Student: The target is an X8 domain-containing protein from Asteraceae: MESRSLSLCFFSFLIVCSIYVEGKEWCVAQTHVSEERLIQFMNDKCLYIDCRPITWGGSCYEPNTVQNHASYAIDLNFRVNGECDPSFATIAVTDPSFRSCVYP

The starting antibody Fv, numbered sequentially along each chain, is: VH: EVQLVQSGAEVKKPGSSVKVSCKASGGIFKIYGYSWVRQAPGQGLEWMGGIIPLFDTTNYAQKFQGRVTITADESTSTAYMELSSLRSEDTAVYYCARAENIFMPGVLSWGQGTLVTVSS VL: NFMLTQPHSVSESPGKTVTISCTRSSGSIGYYVVYWYQQRPGSAPTTVIYRNNHRPSGVPDRFSGSIDSSSNSASLTISGLKTEDEADYYCQSVGDSTDPMVFGGGTKLTVL

Predicted starting complex, target first:
């Protein structure tokens, strides 16, 4: 009676007690999207999110390419607004930060 | 259509200052970078510095550090460049230039230019 | 810091094709973007090529831009030359450090 229930409960309790927190995700630009699409995204969103890191002298300015700047802005928008549009972006499970550029 | 309209020509004495204005129309003023580029008579183009009005951030060429001040007024859609301690070699046409966006400093729109003559 | 080197002058006949080079002294030119500006005498510059090979609205398709990684240079090519193309042409590029906007010395195009 109690021994079978205790055995299943103990085993079930161990499984439940082993709940892990899911790892952090980022949203980054795809490599096959036109520069015009990425520039449009940044122009639209940078009115509402803090794009200073991808402007002159910012920590994410270098390398000074559309791809690099858009990828940061996409991740910032993902963090602020929860959006990751698969038409030009994708989820990353490895921290895309590099040098002085920290992806939020 | 974007237009950048600059203030008129000025004649200045050495040691004085000049402040040139650049009124922008078309588009949302604050989402572009604005640069100041000068051209001495018979010479090439020389970047002086720029501003991003959205963040009120400036960047100055090392040659002009300490002498140039760049500002913007969102309410009038106007950028300004002030150059102090003027010398005869500062005689030039001063252009305002609107970047493609705040991330790419390359120019899509140029003002008409403002001639500043420094002479005694 | 880097420099952009252009020929001082070039000339060619109407209807022909001219190419103006712009060589970057350090850093890969293909990694950064290049802009081209046209300046007629007494006038402000105008943009004829942006981001290497794009034309603003109103610029004829006989203007084209290209990048050559092997020579670390950009080129402005003008085909079907017209006398109205007689102007100074400046290239401009960007860097990752202290000089966000660097101009070439300019090239005077004469259409003979």
């Amino acid at each position: 009676m109690e021994s079978r229930s205790l055995s299943l409960c103990f085993f079930s309790f161990l499984i439940v007690c082993s709940i892990y927190v899911e790892g952090k995700e980022w949203c980054v630009a795809q490599t096959h999207v036109s520069e015009e699409r990425l520039i449009q995204f940044m122009n639209d969103k940078c009115l509402y999110i803090d794009c200073r890191p991808i402007t002159w002298g910012g920590s994410c300015y270098e390398p000074n390419t559309v791809q690099n700047h858009a990828s940061y802005a996409i991740d910032l928008n993902f963090r602020v607004n929860g959006e990751c549009d698969p038409s030009f972006a994708t989820i990353a499970v490895t921290d895309p930060s590099f040098r002085s550029c920290v992806y939020p | 259509e974007v237009q950048l309209v600059q203030s008129g020509a000025e004649v200045k004495k050495p040691g004085s200052s000049v402040k040139v204005s650049c009124k922008a129309s078309g588009g949302i003023f604050k989402i572009y970078g604005y640069s100041w580029v000068r051209q001495a008579p018979g010479q090439g183009l020389e970047w002086m510095g720029g501003i991003i009005p959205l963040f009120d951030t400036t960047n100055y060429a090392q040659k002009f550090q300490g002498r140039v001040t760049i500002t913007a007024d969102e309410s009038t859609s106007t950028a300004y460049m002030e150059l102090s301690s003027l010398r005869s070699e500062d005689t030039a046409v001063y252009y305002c230039a609107r970047a493609e966006n705040i991330f790419m400093p390359g120019v899509l729109s140029w003002g008409q230019g403002t001639l500043v003559t420094v002479s005694s | 810091n880097f420099m952009l080197t252009q020929p001082h002058s070039v000339s060619e006949s109407p209807g022909k094709t001219v190419t103006i080079s712009c060589t970057r002294s350090s850093g890969s030119i293909g990694y950064y973007v290049v802009y081209w500006y046209q300046q007629r005498p007494g006038s402000a510059p105008t943009t004829v090529i942006y981001r290497n090979n794009h034309r603003p609205s109103g610029v004829p398709d006989r203007f084209s831009g290209s990048i050559d990684s092997s020579s670390n240079s950009a080129s402005l090519t003008i085909s079907g030359l017209k006398t109205e193309d007689e102007a100074d042409y400046y290239c401009q590029s960007v860097g990752d450090s202290t000089d966000p906007m660097v101009f070439g010395g300019g090239t005077k195009l004469t259409v003979l």

Tutor: Every structure here, and every gain, loss or tie in binding, is computed rather than measured.

Student: What happens to affinity with aspartate in place of VL Tyr31?

Tutor: Predicted affinity rises, and this becomes the parent sequence. In CDR-L1, the tyrosine only grazes target Pro63 and Thr65, and aspartate only Thr65, so these contacts don't explain the gain.

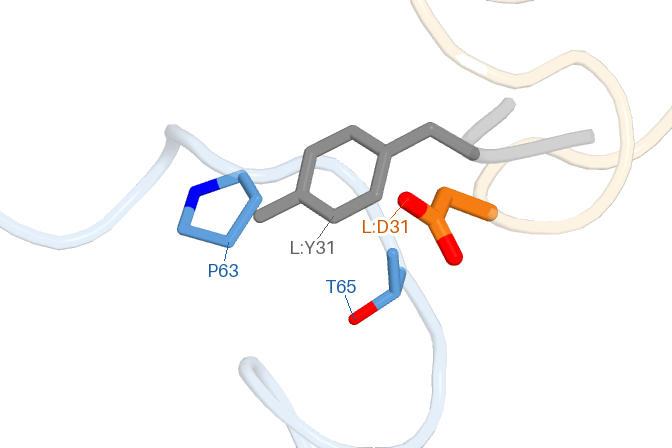
Aspartate in place of VL Tyr31 near target Pro63 and Thr65, with the old side chain gray, the new one orange and target residues blue. Dashes in these pictures mark polar contacts in a single prediction; a bond that most other predictions lack is treated as absent in the text.

Student: I'm worried glutamine in place of VH Ile31 might wreck binding. Should I be?

Tutor: No, it is expected to enhance it, and the edit is kept. Both residues rest against target Leu47 from CDR-H1, but glutamine's amide also hydrogen-bonds to the backbone of target Asn43, which probably helps. Elsewhere, VH Met104 gains contact with target Asn64, while VH Ile52 loses target Trp56.

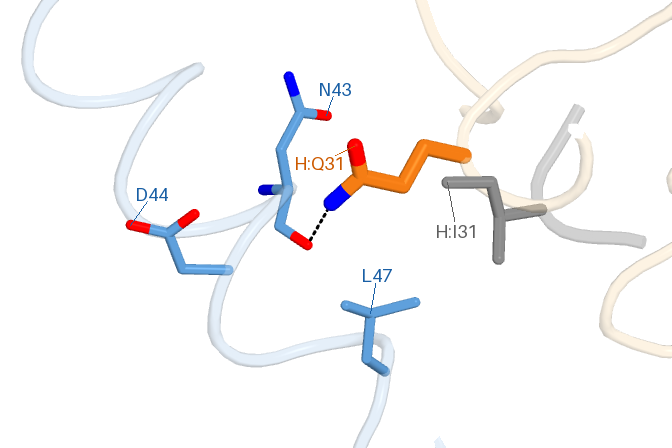
Glutamine in place of VH Ile31, with target Asn43 and Leu47.

Student: Is the variant with asparagine in place of VL His54 predicted to bind more strongly?

Tutor: No, it is predicted to be comparable, so the parent sequence stands. Either residue in this CDR-L2 position merely brushes target Glu35 and Glu36.

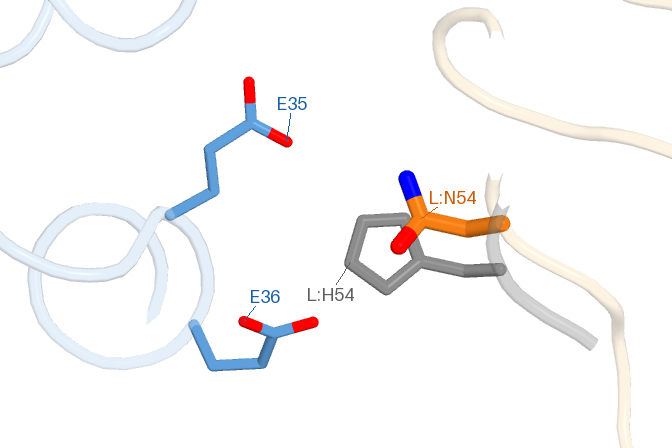
Asparagine in place of VL His54, with target Glu35 and Glu36.

Student: True or false: glutamine in place of VL Gly95 would boost affinity.

Tutor: False; computed affinity stays level, and glycine remains. Glycine skims target Tyr61 from CDR-L3. Glutamine also reaches toward target Trp56 and Glu62, but makes no firm contact.

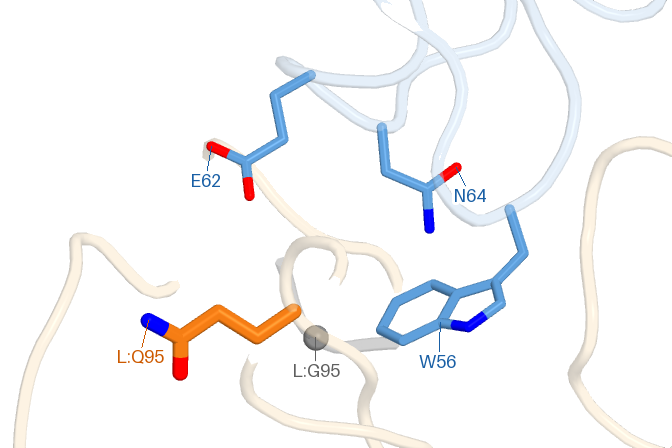
Glutamine in place of VL Gly95, with target Trp56, Glu62 and Asn64.

Student: Does serine in place of VH Met104 weaken or strengthen binding?

Tutor: Neither; modelled binding is steady, so this round changes nothing. Methionine in CDR-H3 lies against target Asn64, Thr65 and Val66, whereas serine only grazes target Tyr61 and Asn64. That packing seems dispensable.

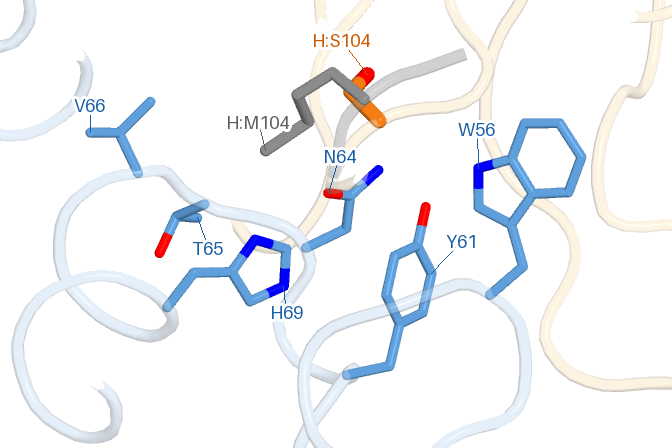
Serine in place of VH Met104, with target Tyr61, Asn64, Thr65 and Val66.

Student: What happens to affinity with valine in place of VH Phe103?

Tutor: Predicted affinity falls, so phenylalanine stays. Its ring extends from CDR-H3 onto a hydrophobic patch of target Met42, Cys46 and Ile54. Valine trades target Cys46 for His69 and probably fills the patch less well, although VH Ile102 picks up the Cys46 contact. VH Met104 also loses target Asn64 and Thr65.

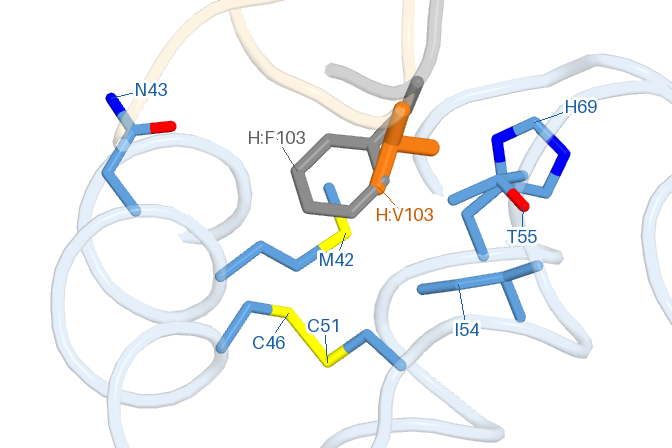
Valine in place of VH Phe103, with target Met42, Cys46, Ile54 and His69.

Student: Should I worry that tyrosine in place of VH Phe55, with aspartate in place of VH Thr57, might wreck binding?

Tutor: No, binding is predicted to improve, and both CDR-H2 edits join the parent sequence. Tyrosine keeps the ring's contacts with target Cys51 and Arg52, gives up target Thr55, and hydrogen-bonds to the Cys51 backbone. Aspartate hydrogen-bonds to target Trp56, where threonine had no lasting contact. VH Ile52 also regains Trp56, and VL Asp96 no longer sits near the like charge of target Glu62. Neither edit can be credited alone.

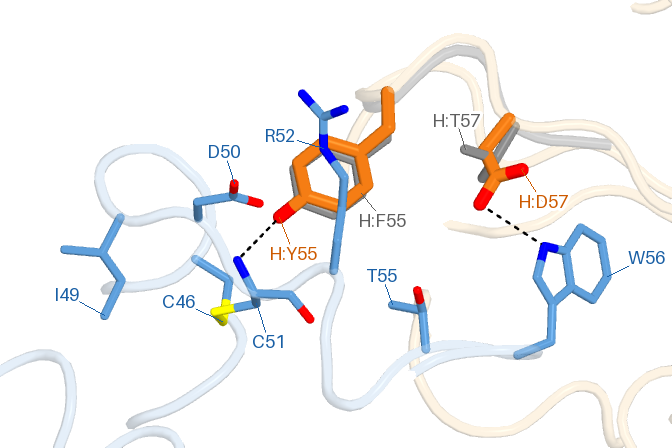
Tyrosine in place of VH Phe55 and aspartate in place of VH Thr57, with target Cys51, Arg52 and Trp56.

Student: Is binding predicted to be stronger with glutamine in place of VH Ile51, threonine in place of VL Tyr32 and asparagine in place of VL Val94?

Tutor: No, it is predicted to be weaker, and all are discarded. In CDR-L1, threonine loses tyrosine's hydrogen bond to target Glu62 and its packing against Glu62 and Asn64. In CDR-L3, asparagine keeps valine's contact with target Asn64 but not Tyr61. VH position 51 hardly meets target Trp56 either way; VH Pro105 gains contact with that tryptophan, while VH Asp57 loses its bond. The missing VL tyrosine is a plausible cause, but isn't isolated.

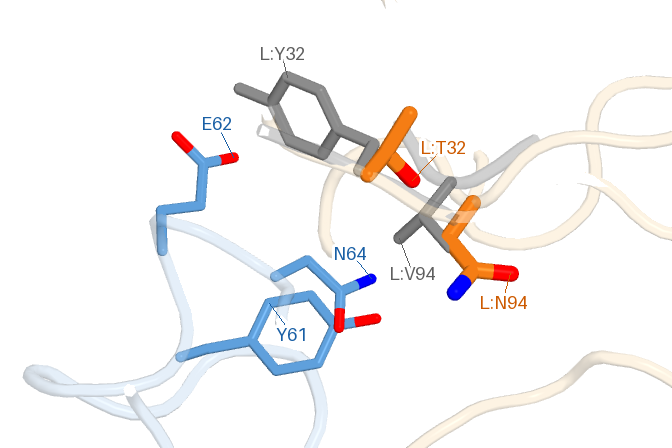
Threonine in place of VL Tyr32 and asparagine in place of VL Val94, with target Tyr61, Glu62 and Asn64.

Student: True or false: leucine in place of VL Gly30, with tryptophan in place of VL Ser97, would boost affinity.

Tutor: False; predicted affinity stays level, and neither is kept. Despite the added bulk, these CDR-L1 and CDR-L3 positions still only skim target Thr65 and Gly57, respectively.

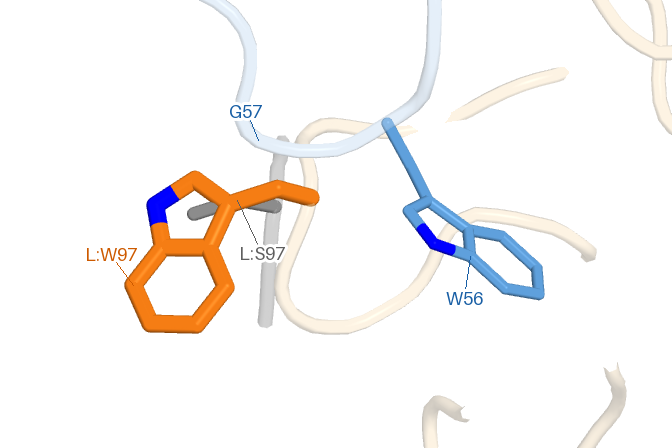
Tryptophan in place of VL Ser97, with target Trp56 and Gly57.

Student: Does valine in place of VL Arg51, with histidine in place of VL Ser97, weaken or strengthen binding?

Tutor: It greatly weakens predicted binding, so the parent sequence stands. Arginine in CDR-L2 forms a salt bridge with target Glu35 and leans on target Ile39; short, uncharged valine does neither. VH also loses contacts with target Trp56 and Thr65. Position 97 stays peripheral and tolerates tryptophan in the previous round, so losing arginine is the likelier cause.

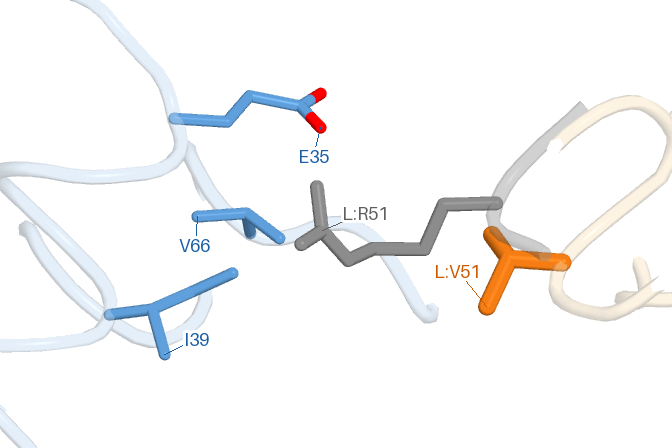
Valine in place of VL Arg51, with target Glu35 and Ile39.

Student: What happens to affinity with aspartate in place of VL Val94?

Tutor: Computed affinity holds steady, and valine stays. Aspartate hydrogen-bonds to target Tyr61 and Asn64, but gives up valine's packing against Tyr61, while VH Ile52 and Asp57 lose their hold on target Trp56. The gains and losses may cancel.

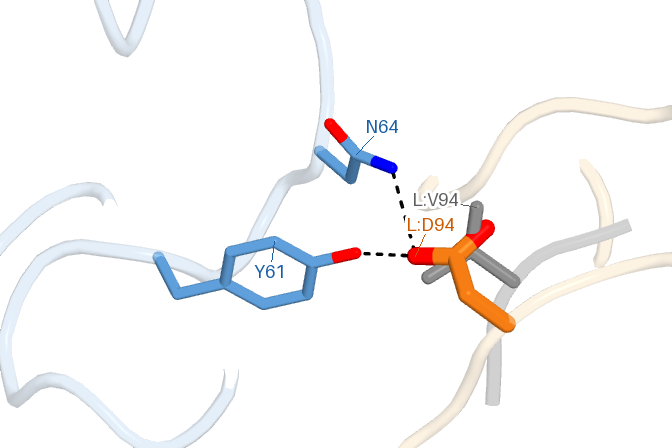
Aspartate in place of VL Val94, with target Tyr61 and Asn64.

Student: I'm worried arginine in place of VH Tyr55 might wreck binding. Should I be?

Tutor: Yes, binding is predicted to worsen sharply, so tyrosine remains. Arginine gains a salt bridge with target Asp50 and a hydrogen bond to the backbone of target Ile49. However, it abandons target Cys51 and brings positive charge beside target Arg52, and VH Ile52 and Asp57 again lose target Trp56. Repulsion and the missing ring probably outweigh the new bonds.

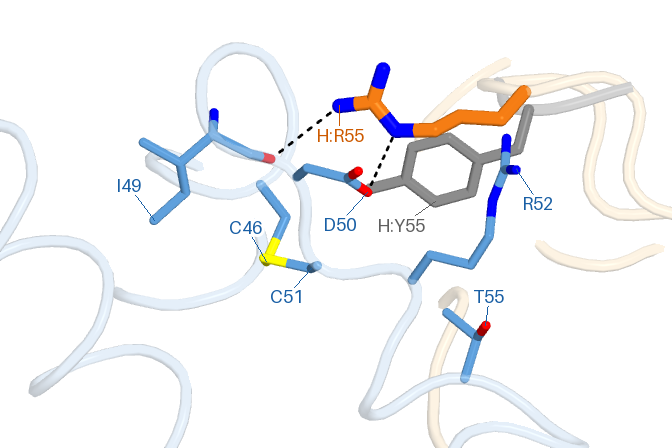
Arginine in place of VH Tyr55, with target Ile49, Asp50, Cys51 and Arg52.

Student: Is binding predicted to be stronger with isoleucine in place of VH Gly33, serine in place of VH Met104 and glutamine in place of VL Val33?

Tutor: Yes, modelled binding is stronger, and all three enter the parent sequence. Isoleucine in CDR-H1 settles against target Trp56, where glycine had no stable contact. Serine again sheds methionine's packing, and glutamine in CDR-L1, like valine, only brushes the target around Asn64. Since serine alone makes little difference earlier, isoleucine may be responsible, but no variant isolates it.

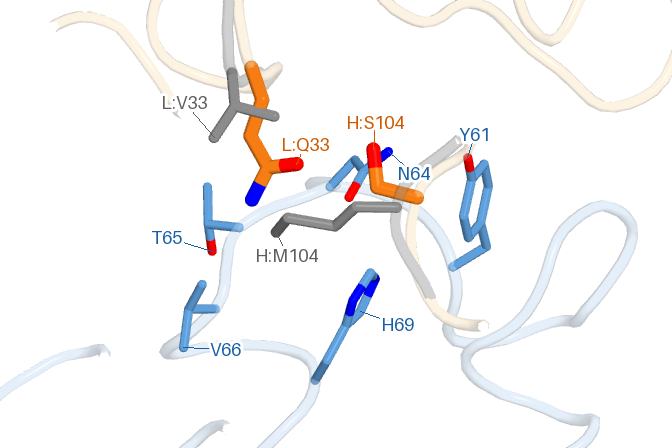
Serine in place of VH Met104 and glutamine in place of VL Val33, with target Tyr61, Asn64 and Val66.

Student: True or false: asparagine in place of VH Gln31, with glycine in place of VH Asn101, would boost affinity.

Tutor: False; predicted affinity goes down, and both are dropped. Asparagine preserves glutamine's contacts with target Asn43 and Leu47, position 101 in CDR-H3 scarcely meets the target either way, and VL Arg51 adds packing against target Glu35. The contacts leave this decline unexplained.

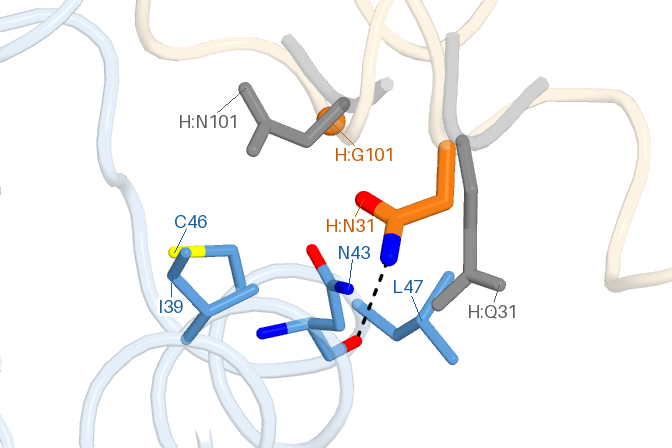
Asparagine in place of VH Gln31 and glycine in place of VH Asn101, with target Ile39, Asn43 and Leu47.

Student: Does tyrosine in place of VH Ser104 weaken or strengthen binding?

Tutor: Neither; predicted binding is steady, so serine stays. Unlike serine, tyrosine presses against target Ile39, Asn64, Val66 and His69, hydrogen-bonding to His69 and the Val66 backbone. As with methionine, extra contacts here bring no evident advantage.

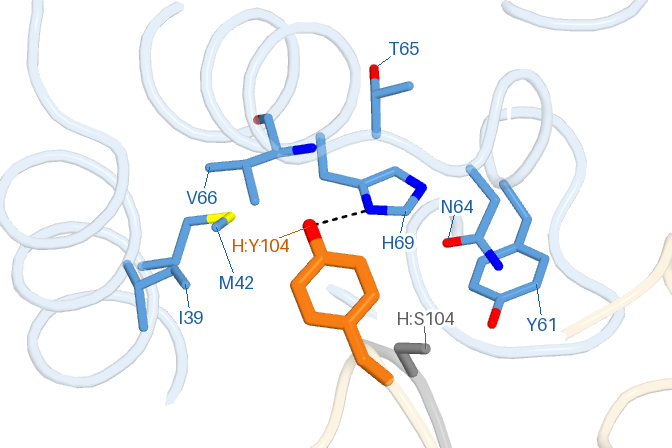
Tyrosine in place of VH Ser104, with target Ile39, Asn64, Val66 and His69.

Student: Which design ranks best overall?

Tutor: The one carrying VH Gln31, Ile33, Tyr55, Asp57 and Ser104, with VL Asp31 and Gln33. It ranks far above the start, with a confidently predicted interface: VH: EVQLVQSGAEVKKPGSSVKVSCKASGGIFKQYIYSWVRQAPGQGLEWMGGIIPLYDDTNYAQKFQGRVTITADESTSTAYMELSSLRSEDTAVYYCARAENIFSPGVLSWGQGTLVTVSS VL: NFMLTQPHSVSESPGKTVTISCTRSSGSIGDYQVYWYQQRPGSAPTTVIYRNNHRPSGVPDRFSGSIDSSSNSASLTISGLKTEDEADYYCQSVGDSTDPMVFGGGTKLTVL

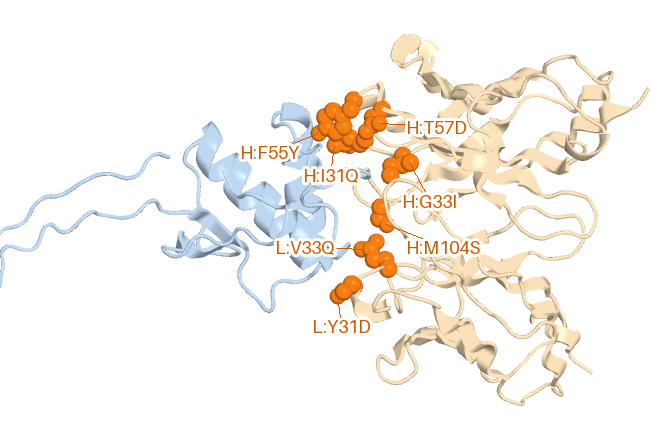
The final complex, with the target pale blue, the binder pale orange and side chains that differ from the start as orange spheres.

Student: What does this target want from a binder?

Tutor: The predictions favor a large hydrophobic ring at VH 103 against target Met42, Cys46 and Ile54, and an aromatic at VH 55 against target Cys51 and Arg52. They also favor glutamine at VH 31, bonding to the backbone of target Asn43.

On evidence from combined edits, they favor VL Arg51 paired with target Glu35, VL Tyr32 bonded to target Glu62, and VH Ile33 and Asp57 offering target Trp56 nonpolar packing and a hydrogen bond.

They argue against shrinking VH Phe103, placing positive charge beside target Arg52 or, probably, removing the Glu35 salt bridge. Extra bulk at VH 104 or at VL 30, 95 and 97 brings no predicted benefit.